Biochemist: The target is a bacterial DUF4258 domain-containing protein, with this sequence: MECDTLEFSRHALMKMFTRGITVDDIRSIVNLGEIINDYPDDKPLPSALLLGFIDNKPLHVVLARDIQKKHCIIVTAYVPDIALWQADFKTRKQ

The starting antibody Fv is: VH: QVQLVQSGAEVKKPGASVKVSCKASGYTFTIYSIHWVRQAPGQGLEWMGYISPKYKFEKYNEKFKGKATMTSDTSASTAYMELSSLRSDDTAVYYCARHDYSIYGMDYWGQGTTVTVSS VL: DIVMTQSPSTLSASVGDRVTITCKASQSVGRFLAWYQQKPGKAPKLLISDASKLQSGVPSRFSGSGSGTEFTLTISSLQPDDFATYFCQQLNSTPYTFGQGTKLEIK

Modelled complex:
Amino acid sequence: MECDTLEFSRHALMKMFTRGITVDDIRSIVNLGEIINDYPDDKPLPSALLLGFIDNKPLHVVLARDIQKKHCIIVTAYVPDIALWQADFKTRKQ
Amino acid sequence: QVQLVQSGAEVKKPGASVKVSCKASGYTFTIYSIHWVRQAPGQGLEWMGYISPKYKFEKYNEKFKGKATMTSDTSASTAYMELSSLRSDDTAVYYCARHDYSIYGMDYWGQGTTVTVSS
Amino acid sequence: DIVMTQSPSTLSASVGDRVTITCKASQSVGRFLAWYQQKPGKAPKLLISDASKLQSGVPSRFSGSGSGTEFTLTISSLQPDDFATYFCQQLNSTPYTFGQGTKLEIK
């Protein structure tokens, strides 16, 4: 994901705090993670769901990106629930 | 037809609070952000912050942090700004405006809400 | 905060004149600059976004140019409806600051 700058809302920081997710974890996933869902028509900004691993634990990161500025807004982050996600953490269970 | 309709003028005493509403119509409320701009009498425009209803994301001008609280009600297509601990220098016209990041500009504005703070 | 400085603060001109208003940023804002027109008692109206993109319904006598730190709004032939106050705004980084305004008055 091409993000020259990252911004965290107070809401996102609170969610990360309660879930034990650090800013460095997010930077790692933004730089090295996989885009598993892409929402180019989302408003106000295109958004994406990223998957990455910190110490072999899966993390999902939701971000919105101002493509022209390469500025990324972190919307939320969480550990994917194994009850809802397949073992690859990319596919929702049906 | 896109329209932003703000709540009516308010006269308040110092120390009170005021909550200004901005009701959007003519578009899907969550696809744009709502920005708040103030204009003190005889003065220029001052950006206060914005809220994104879809992402529950808000950003404040540091000058208004603690003074202004921006919220939204997606089911009512309405944005709100609450000003607390009002002082006489909070007297201004307060505008809401819609912002589209694809054009980098505020393309539709509410009519403004005059807030007057006097003893 | 990025400081936006407009010049001149007040401009007197006649119908038919060509006028130019400048806006300088304290640091680069790329092309992320908008121009607004405001008449007394009314909300601002977006004229130009992205430094040079004329908005729908805005007369073609309005044009914008510039990038980085210097921007201009030009009105090629003033009409009576153009006497108003003009503001620039940078939308590169928060806070999205406005210039102080330029009041365009009839001579």

Structural biologist: Every structure and effect on binding here is a computed prediction, presumably a reasonable guess, and none is measured.

Biochemist: Numbering runs sequentially along each chain, with H: for heavy, L: for light and no prefix for the target. Is the mutant with S to D at position H:33 and Y to V at position H:101 predicted to strengthen or weaken binding?

Structural biologist: Predicted to weaken it, so the starting design remains the parent, our running best. H:S33 has no stable contact, while H:Y101 rests against P44 and L45. Valine may be too short to cover that loop, but the mutant cannot be placed reliably, and either mutation could be responsible.

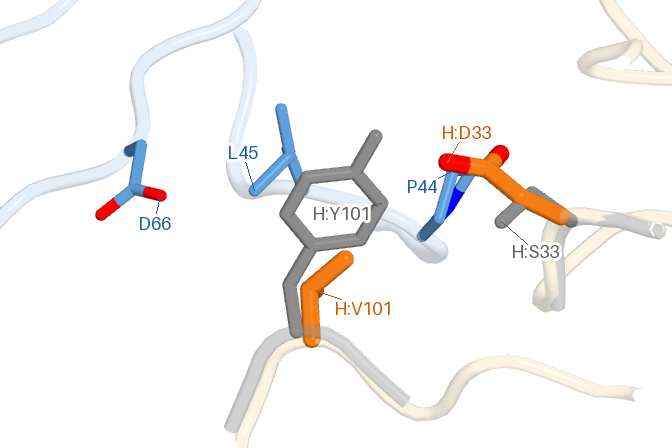
Y to V at H:101 and S to D at H:33 are overlaid on the parent's pose near P44, L45 and D66, with old side chains gray, new ones orange and target residues blue. Each close-up shows one of several predicted models, with close polar atoms joined by dashes; the text follows the consensus of the predictions, so the two can differ.

Biochemist: Is complex formation favoured or disfavoured by I to D at position H:31 with L to A at position L:91?

Structural biologist: Strongly favoured in the prediction, and this becomes the parent. H:D31 lies against K43 as the isoleucine does, and L:A91 keeps the backbone hydrogen bond to K69, so the contacts alone don't explain the gain. An acid plausibly suits the positive lysine, and alanine may relieve crowding, but their contributions can't be separated.

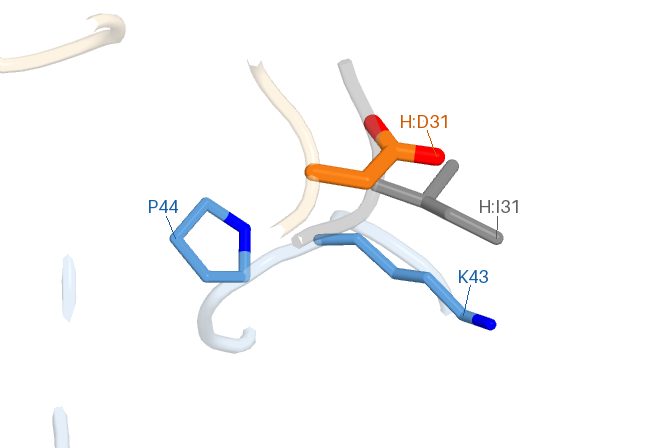
I to D at H:31 is shown with K43 and P44.

Biochemist: True or false: Y to L at position H:32 with K to Y at position H:56 strengthens binding.

Structural biologist: False; predicted binding gets much weaker, and the parent stays. H:Y32 grazes K43 and P44, the leucine only P44. H:56 trades packing against H11 for a backbone hydrogen bond to R10. The antibody also shifts: H:Y55 loses I73 and its hydrogen bond to the L45 backbone, and H:F57 loses S9. Unseating those rings may be the main cost.

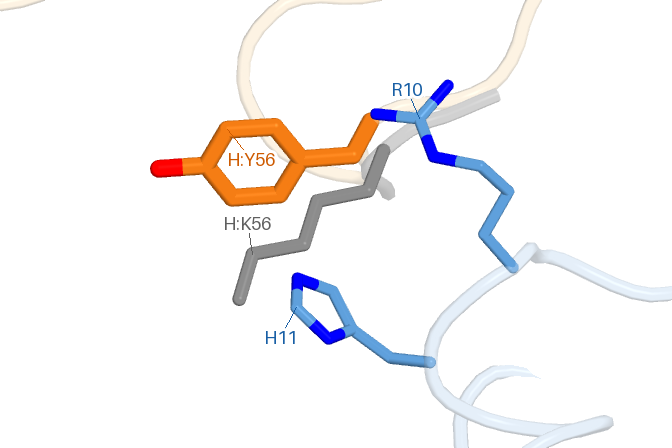
K to Y at H:56 is shown with R10 and H11.

Biochemist: Should K to R at position H:54 with F to Y at position L:32 strengthen or weaken binding?

Structural biologist: Neither; predicted binding stays about the same, so we keep the parent. Arginine preserves the lysine's hydrogen bond to the K43 backbone and its contact with P44, adding packing against K43. The ring at L:32 stays on K69 but leaves Q68. Both mutations are conservative, which fits the outcome.

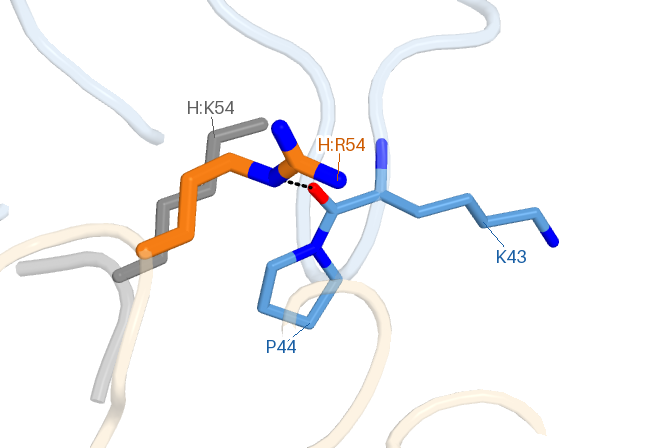
K to R at H:54 is shown with K43 and P44.

Biochemist: Is the complex favoured or disfavoured by K to I at position H:54, Y to V at position H:55 and F to N at position L:32?

Structural biologist: Heavily disfavoured in the prediction, and none is kept. In the parent, H:Y55 nestles among P44, A64, I73 and V75 and hydrogen bonds to the L45 backbone. H:K54 holds K43 and P44, and L:F32 covers Q68 and K69. Valine probably cannot fill the tyrosine's hydrophobic site, though with three mutations and no trustworthy pose, that is an inference.

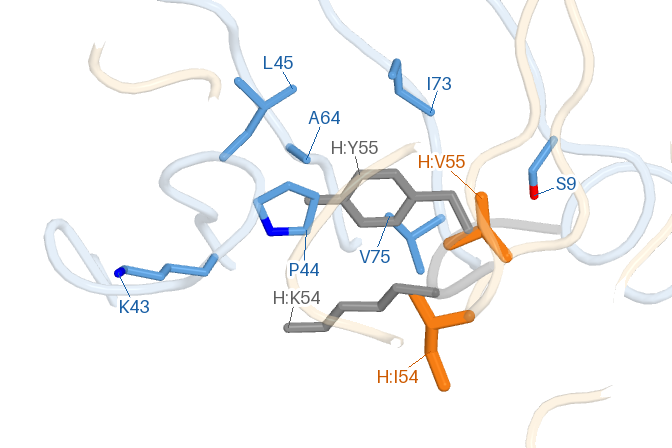
Y to V at H:55 and K to I at H:54 are overlaid on the parent's pose near K43, P44, L45, A64, I73 and V75.

Biochemist: True or false: K to D at position H:56 with F to Y at position L:32 strengthens binding.

Structural biologist: False; computed binding is essentially unchanged, and the parent stands. Where H:K56 touches H11, the aspartate engages R10 through a salt bridge, packing and backbone hydrogen bonds. However, H:F57 loses S9, and L:Y32 again keeps K69 but gives up Q68. The gains and losses may cancel.

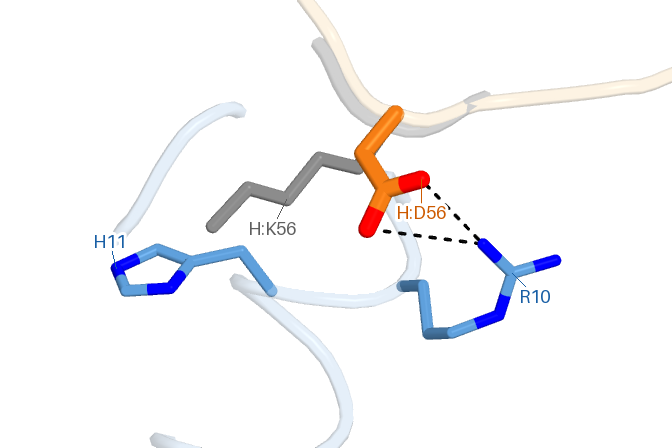
K to D at H:56 is shown with R10 and H11.

Biochemist: Is S to L at position H:52 with K to D at position H:56 predicted to strengthen or weaken binding?

Structural biologist: Predicted to strengthen it, giving a new parent. H:S52 only brushes P44, whereas leucine packs against it, and H:F57 gains contact with I73. H:D56 leaves H11 and just skims S9 and R10. Better hydrophobic cover of the proline is a likely explanation, although the leucine is never tested alone.

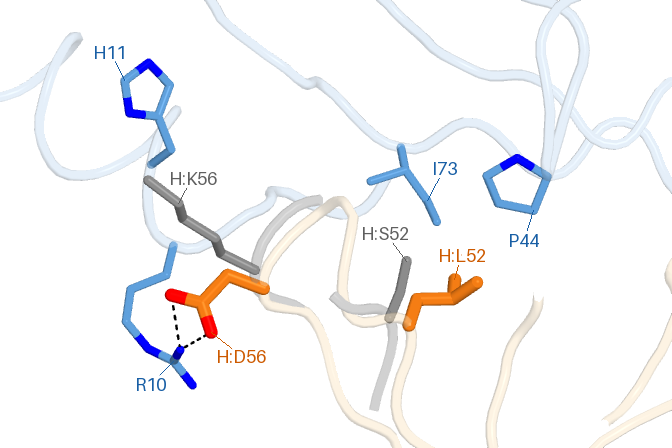
K to D at H:56 and S to L at H:52 are shown with R10, H11, P44 and I73.

Biochemist: Is complex formation favoured or disfavoured by R to K at position L:31, F to Y at position L:32 and N to K at position L:92?

Structural biologist: Favoured, as modelled, and all three pass into the parent. L:31 goes from no lasting contact to a faint one with Q68. L:Y32 stays against K69 and replaces the phenylalanine's packing against Q68 with a hydrogen bond. L:92 keeps its backbone bond to K69. The new bond may help, but the same tyrosine lacks it in the earlier neutral mutants, so any benefit seems to depend on context.

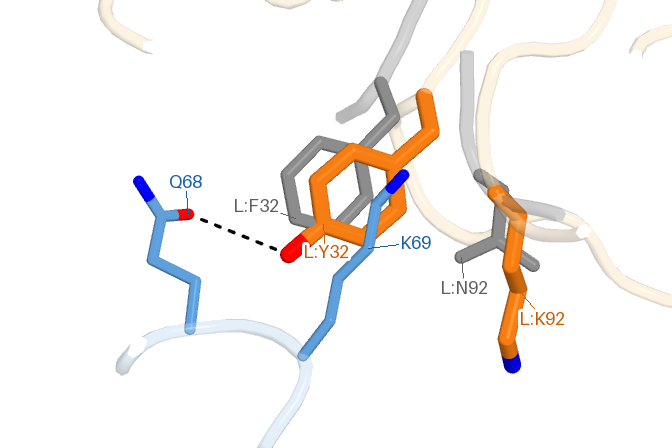
F to Y at L:32 and N to K at L:92 are shown with Q68 and K69.

Biochemist: True or false: E to T at position H:58 with K to N at position L:92 strengthens binding.

Structural biologist: False; binding is expected to weaken, so neither is kept. In this parent, H:E58 and H:D56 both form salt bridges with R10. The shorter, uncharged threonine makes no stable contact, and the H:D56 bridge disappears too. L:N92 still bonds to K69 through its backbone. That points to lost charge pairing at R10, without excluding a cost at L:92.

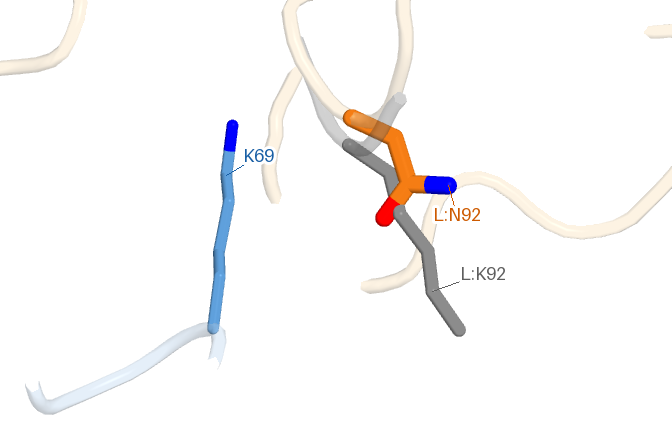
K to N at L:92 is shown with K69.

Biochemist: Would H to F at position H:99 with A to L at position L:91 strengthen or weaken binding?

Structural biologist: It is predicted to weaken it, and the parent stays. Neither residue at H:99 steadily touches the target, and L:91 retains its backbone bond to K69. H:Y104 and L:Y96 gain hydrogen bonds to K69, while L:Y32 loses its bond to Q68. These contacts give no clear explanation, though a cost from bulky leucine would agree with the earlier gain that accompanies its removal.

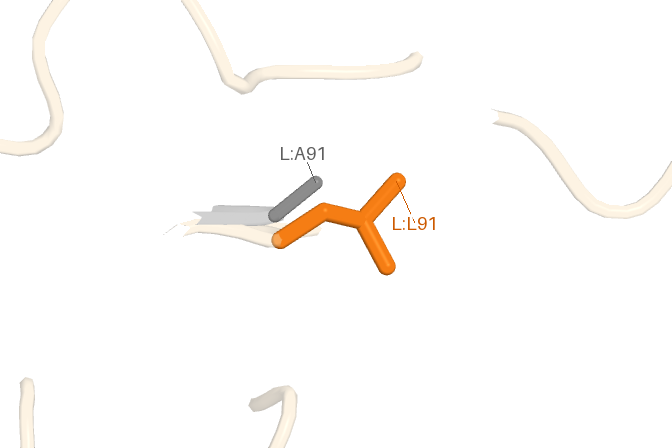
A to L at L:91 is shown, with no target residue near enough to draw.

Biochemist: Is the complex favoured or disfavoured by D to L at position H:31, D to W at position H:56 and E to K at position H:58?

Structural biologist: Strongly disfavoured in the prediction, so we keep the parent. The mutant removes the acid beside K43 and those paired with R10, and puts a positive charge where it could repel that arginine. Poor charge matching is a reasonable inference, but no dependable pose emerges to show the new contacts.

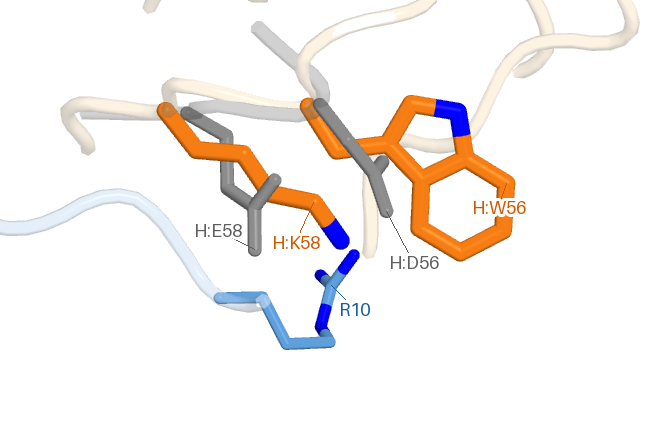
D to W at H:56 and E to K at H:58 are overlaid on the parent's pose near R10.

Biochemist: True or false: L to D at position H:52 with Y to V at position H:101 strengthens binding.

Structural biologist: False; predicted binding falls sharply, and the parent is retained. H:L52 and H:Y101 both lean on P44, with the tyrosine also reaching L45. Burying a carboxylate against proline is costly, and valine offers less surface than tyrosine. Either could undermine the grip on this loop, though the mutant's placement is too uncertain to tell.

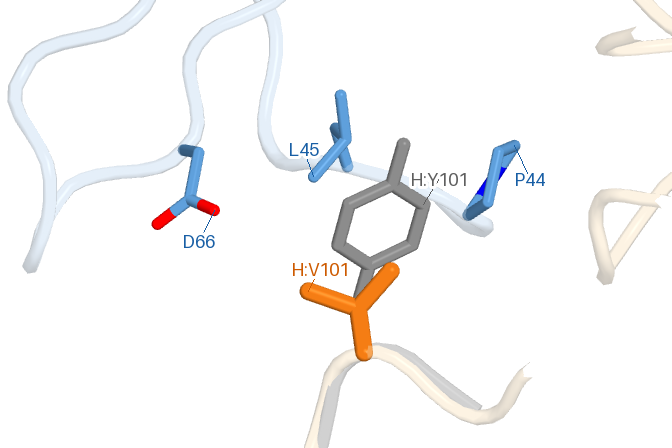
Y to V at H:101 is overlaid on the parent's pose near P44, L45 and D66.

Biochemist: Is F to T at position H:57 with Y to L at position L:96 predicted to strengthen or weaken binding?

Structural biologist: Predicted to weaken it greatly, so neither carries forward. H:F57 spans E7, F8, S9 and I73. Threonine keeps E7 and S9 and hydrogen bonds to E7, but misses F8 and I73. H:Y55 picks up I73, while H:K59 loses its salt bridge to E7. L:96 gives up only a glancing contact with K69, so I suspect the missing phenyl ring matters more.

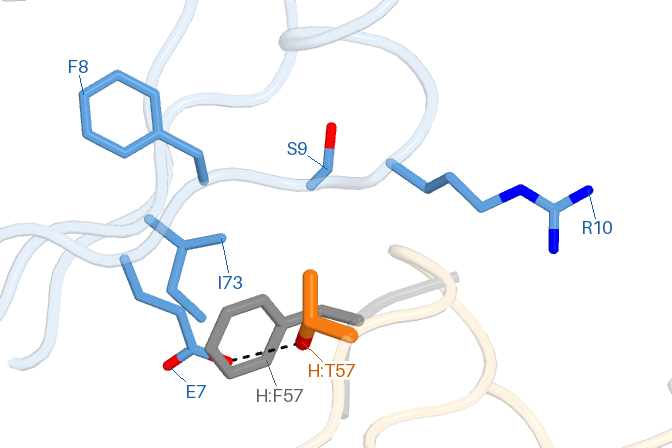
F to T at H:57 is shown with E7, F8, S9, R10 and I73.

Biochemist: Is complex formation favoured or disfavoured by A to N at position L:91 with Y to D at position L:96?

Structural biologist: Neither; modelled formation is about the same, and the parent stays. L:N91 keeps the backbone bond to K69, while L:K92 loses its own and L:96 no longer brushes that lysine. The tyrosine appears dispensable here, which supports suspecting H:57 in the previous mutant.

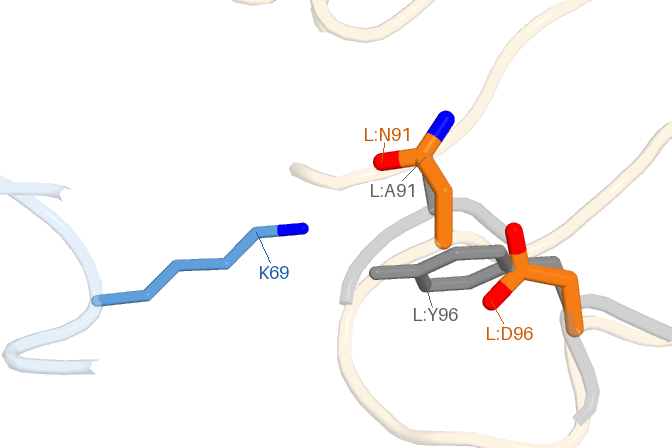
A to N at L:91 and Y to D at L:96 are shown with K69.

Biochemist: True or false: D to V at position H:31 with K to D at position L:92 strengthens binding.

Structural biologist: False; predicted binding gets weaker, and both are dropped. Valine still sits against K43, and L:D92 keeps the backbone bond to K69, so the contacts don't account for it. Losing the negative charge near K43 would fit the results with isoleucine and leucine at H:31, but each comparison includes other mutations.

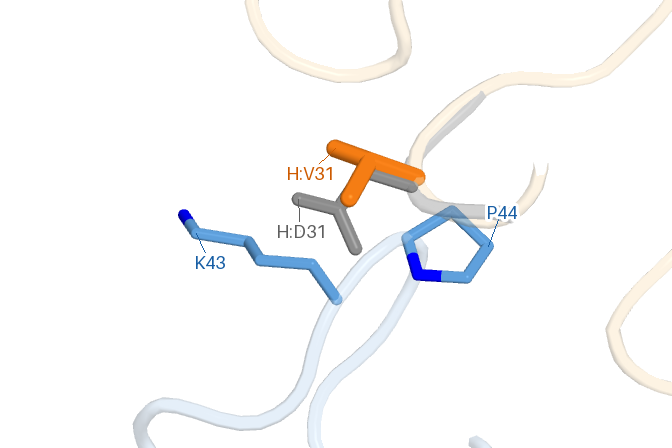
D to V at H:31 is shown with K43 and P44.

Biochemist: Which design ranks best overall?

Structural biologist: The current parent, which has a confidently modelled interface and is predicted to bind far better than the start. It carries H:D31, H:L52, H:D56, L:K31, L:Y32, L:A91 and L:K92, and its sequence is: VH: QVQLVQSGAEVKKPGASVKVSCKASGYTFTDYSIHWVRQAPGQGLEWMGYILPKYDFEKYNEKFKGKATMTSDTSASTAYMELSSLRSDDTAVYYCARHDYSIYGMDYWGQGTTVTVSS VL: DIVMTQSPSTLSASVGDRVTITCKASQSVGKYLAWYQQKPGKAPKLLISDASKLQSGVPSRFSGSGSGTEFTLTISSLQPDDFATYFCQQAKSTPYTFGQGTKLEIK

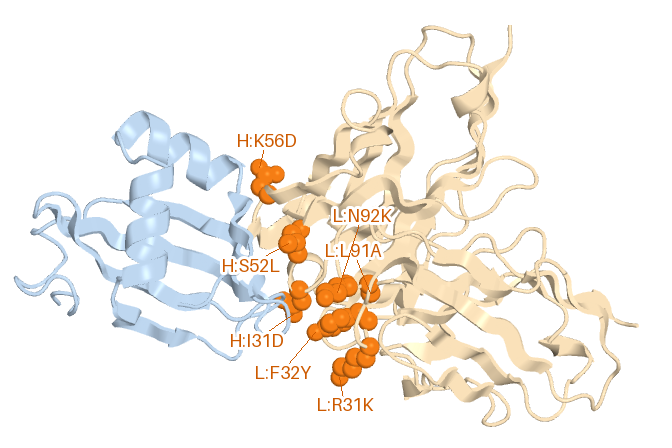
The whole final complex is shown with the target pale blue, the antibody pale orange and side chains that differ from the start as orange spheres.

Biochemist: What does this target want from a binder?

Structural biologist: The predictions favour a hydrophobic centre bordered by matching charges, although grouped mutations leave each position's share uncertain. The centre uses leucine at H:52 against P44 and large aromatics around it: H:Y55 on P44, A64 and V75, H:F57 across E7 to S9 and I73, and H:Y101 on P44 and L45.

At the border, they favour acids at H:56 and H:58 for R10 and at H:31 near K43. H:K59 pairs with E7, and either lysine or arginine at H:54 reaches the K43 backbone. H:Y104 and L:Y32 cover K69 and hydrogen bond to D66 and Q68, respectively. L:91 and L:92 hold K69 through their backbones, with alanine and lysine in the best design.

The predictions argue against shrinking the central aromatics, putting an acid at H:52, stripping the acids facing R10 and K43, or placing leucine at L:91. Extra hydrogen bonds are not expected to guarantee a gain when contacts elsewhere are lost.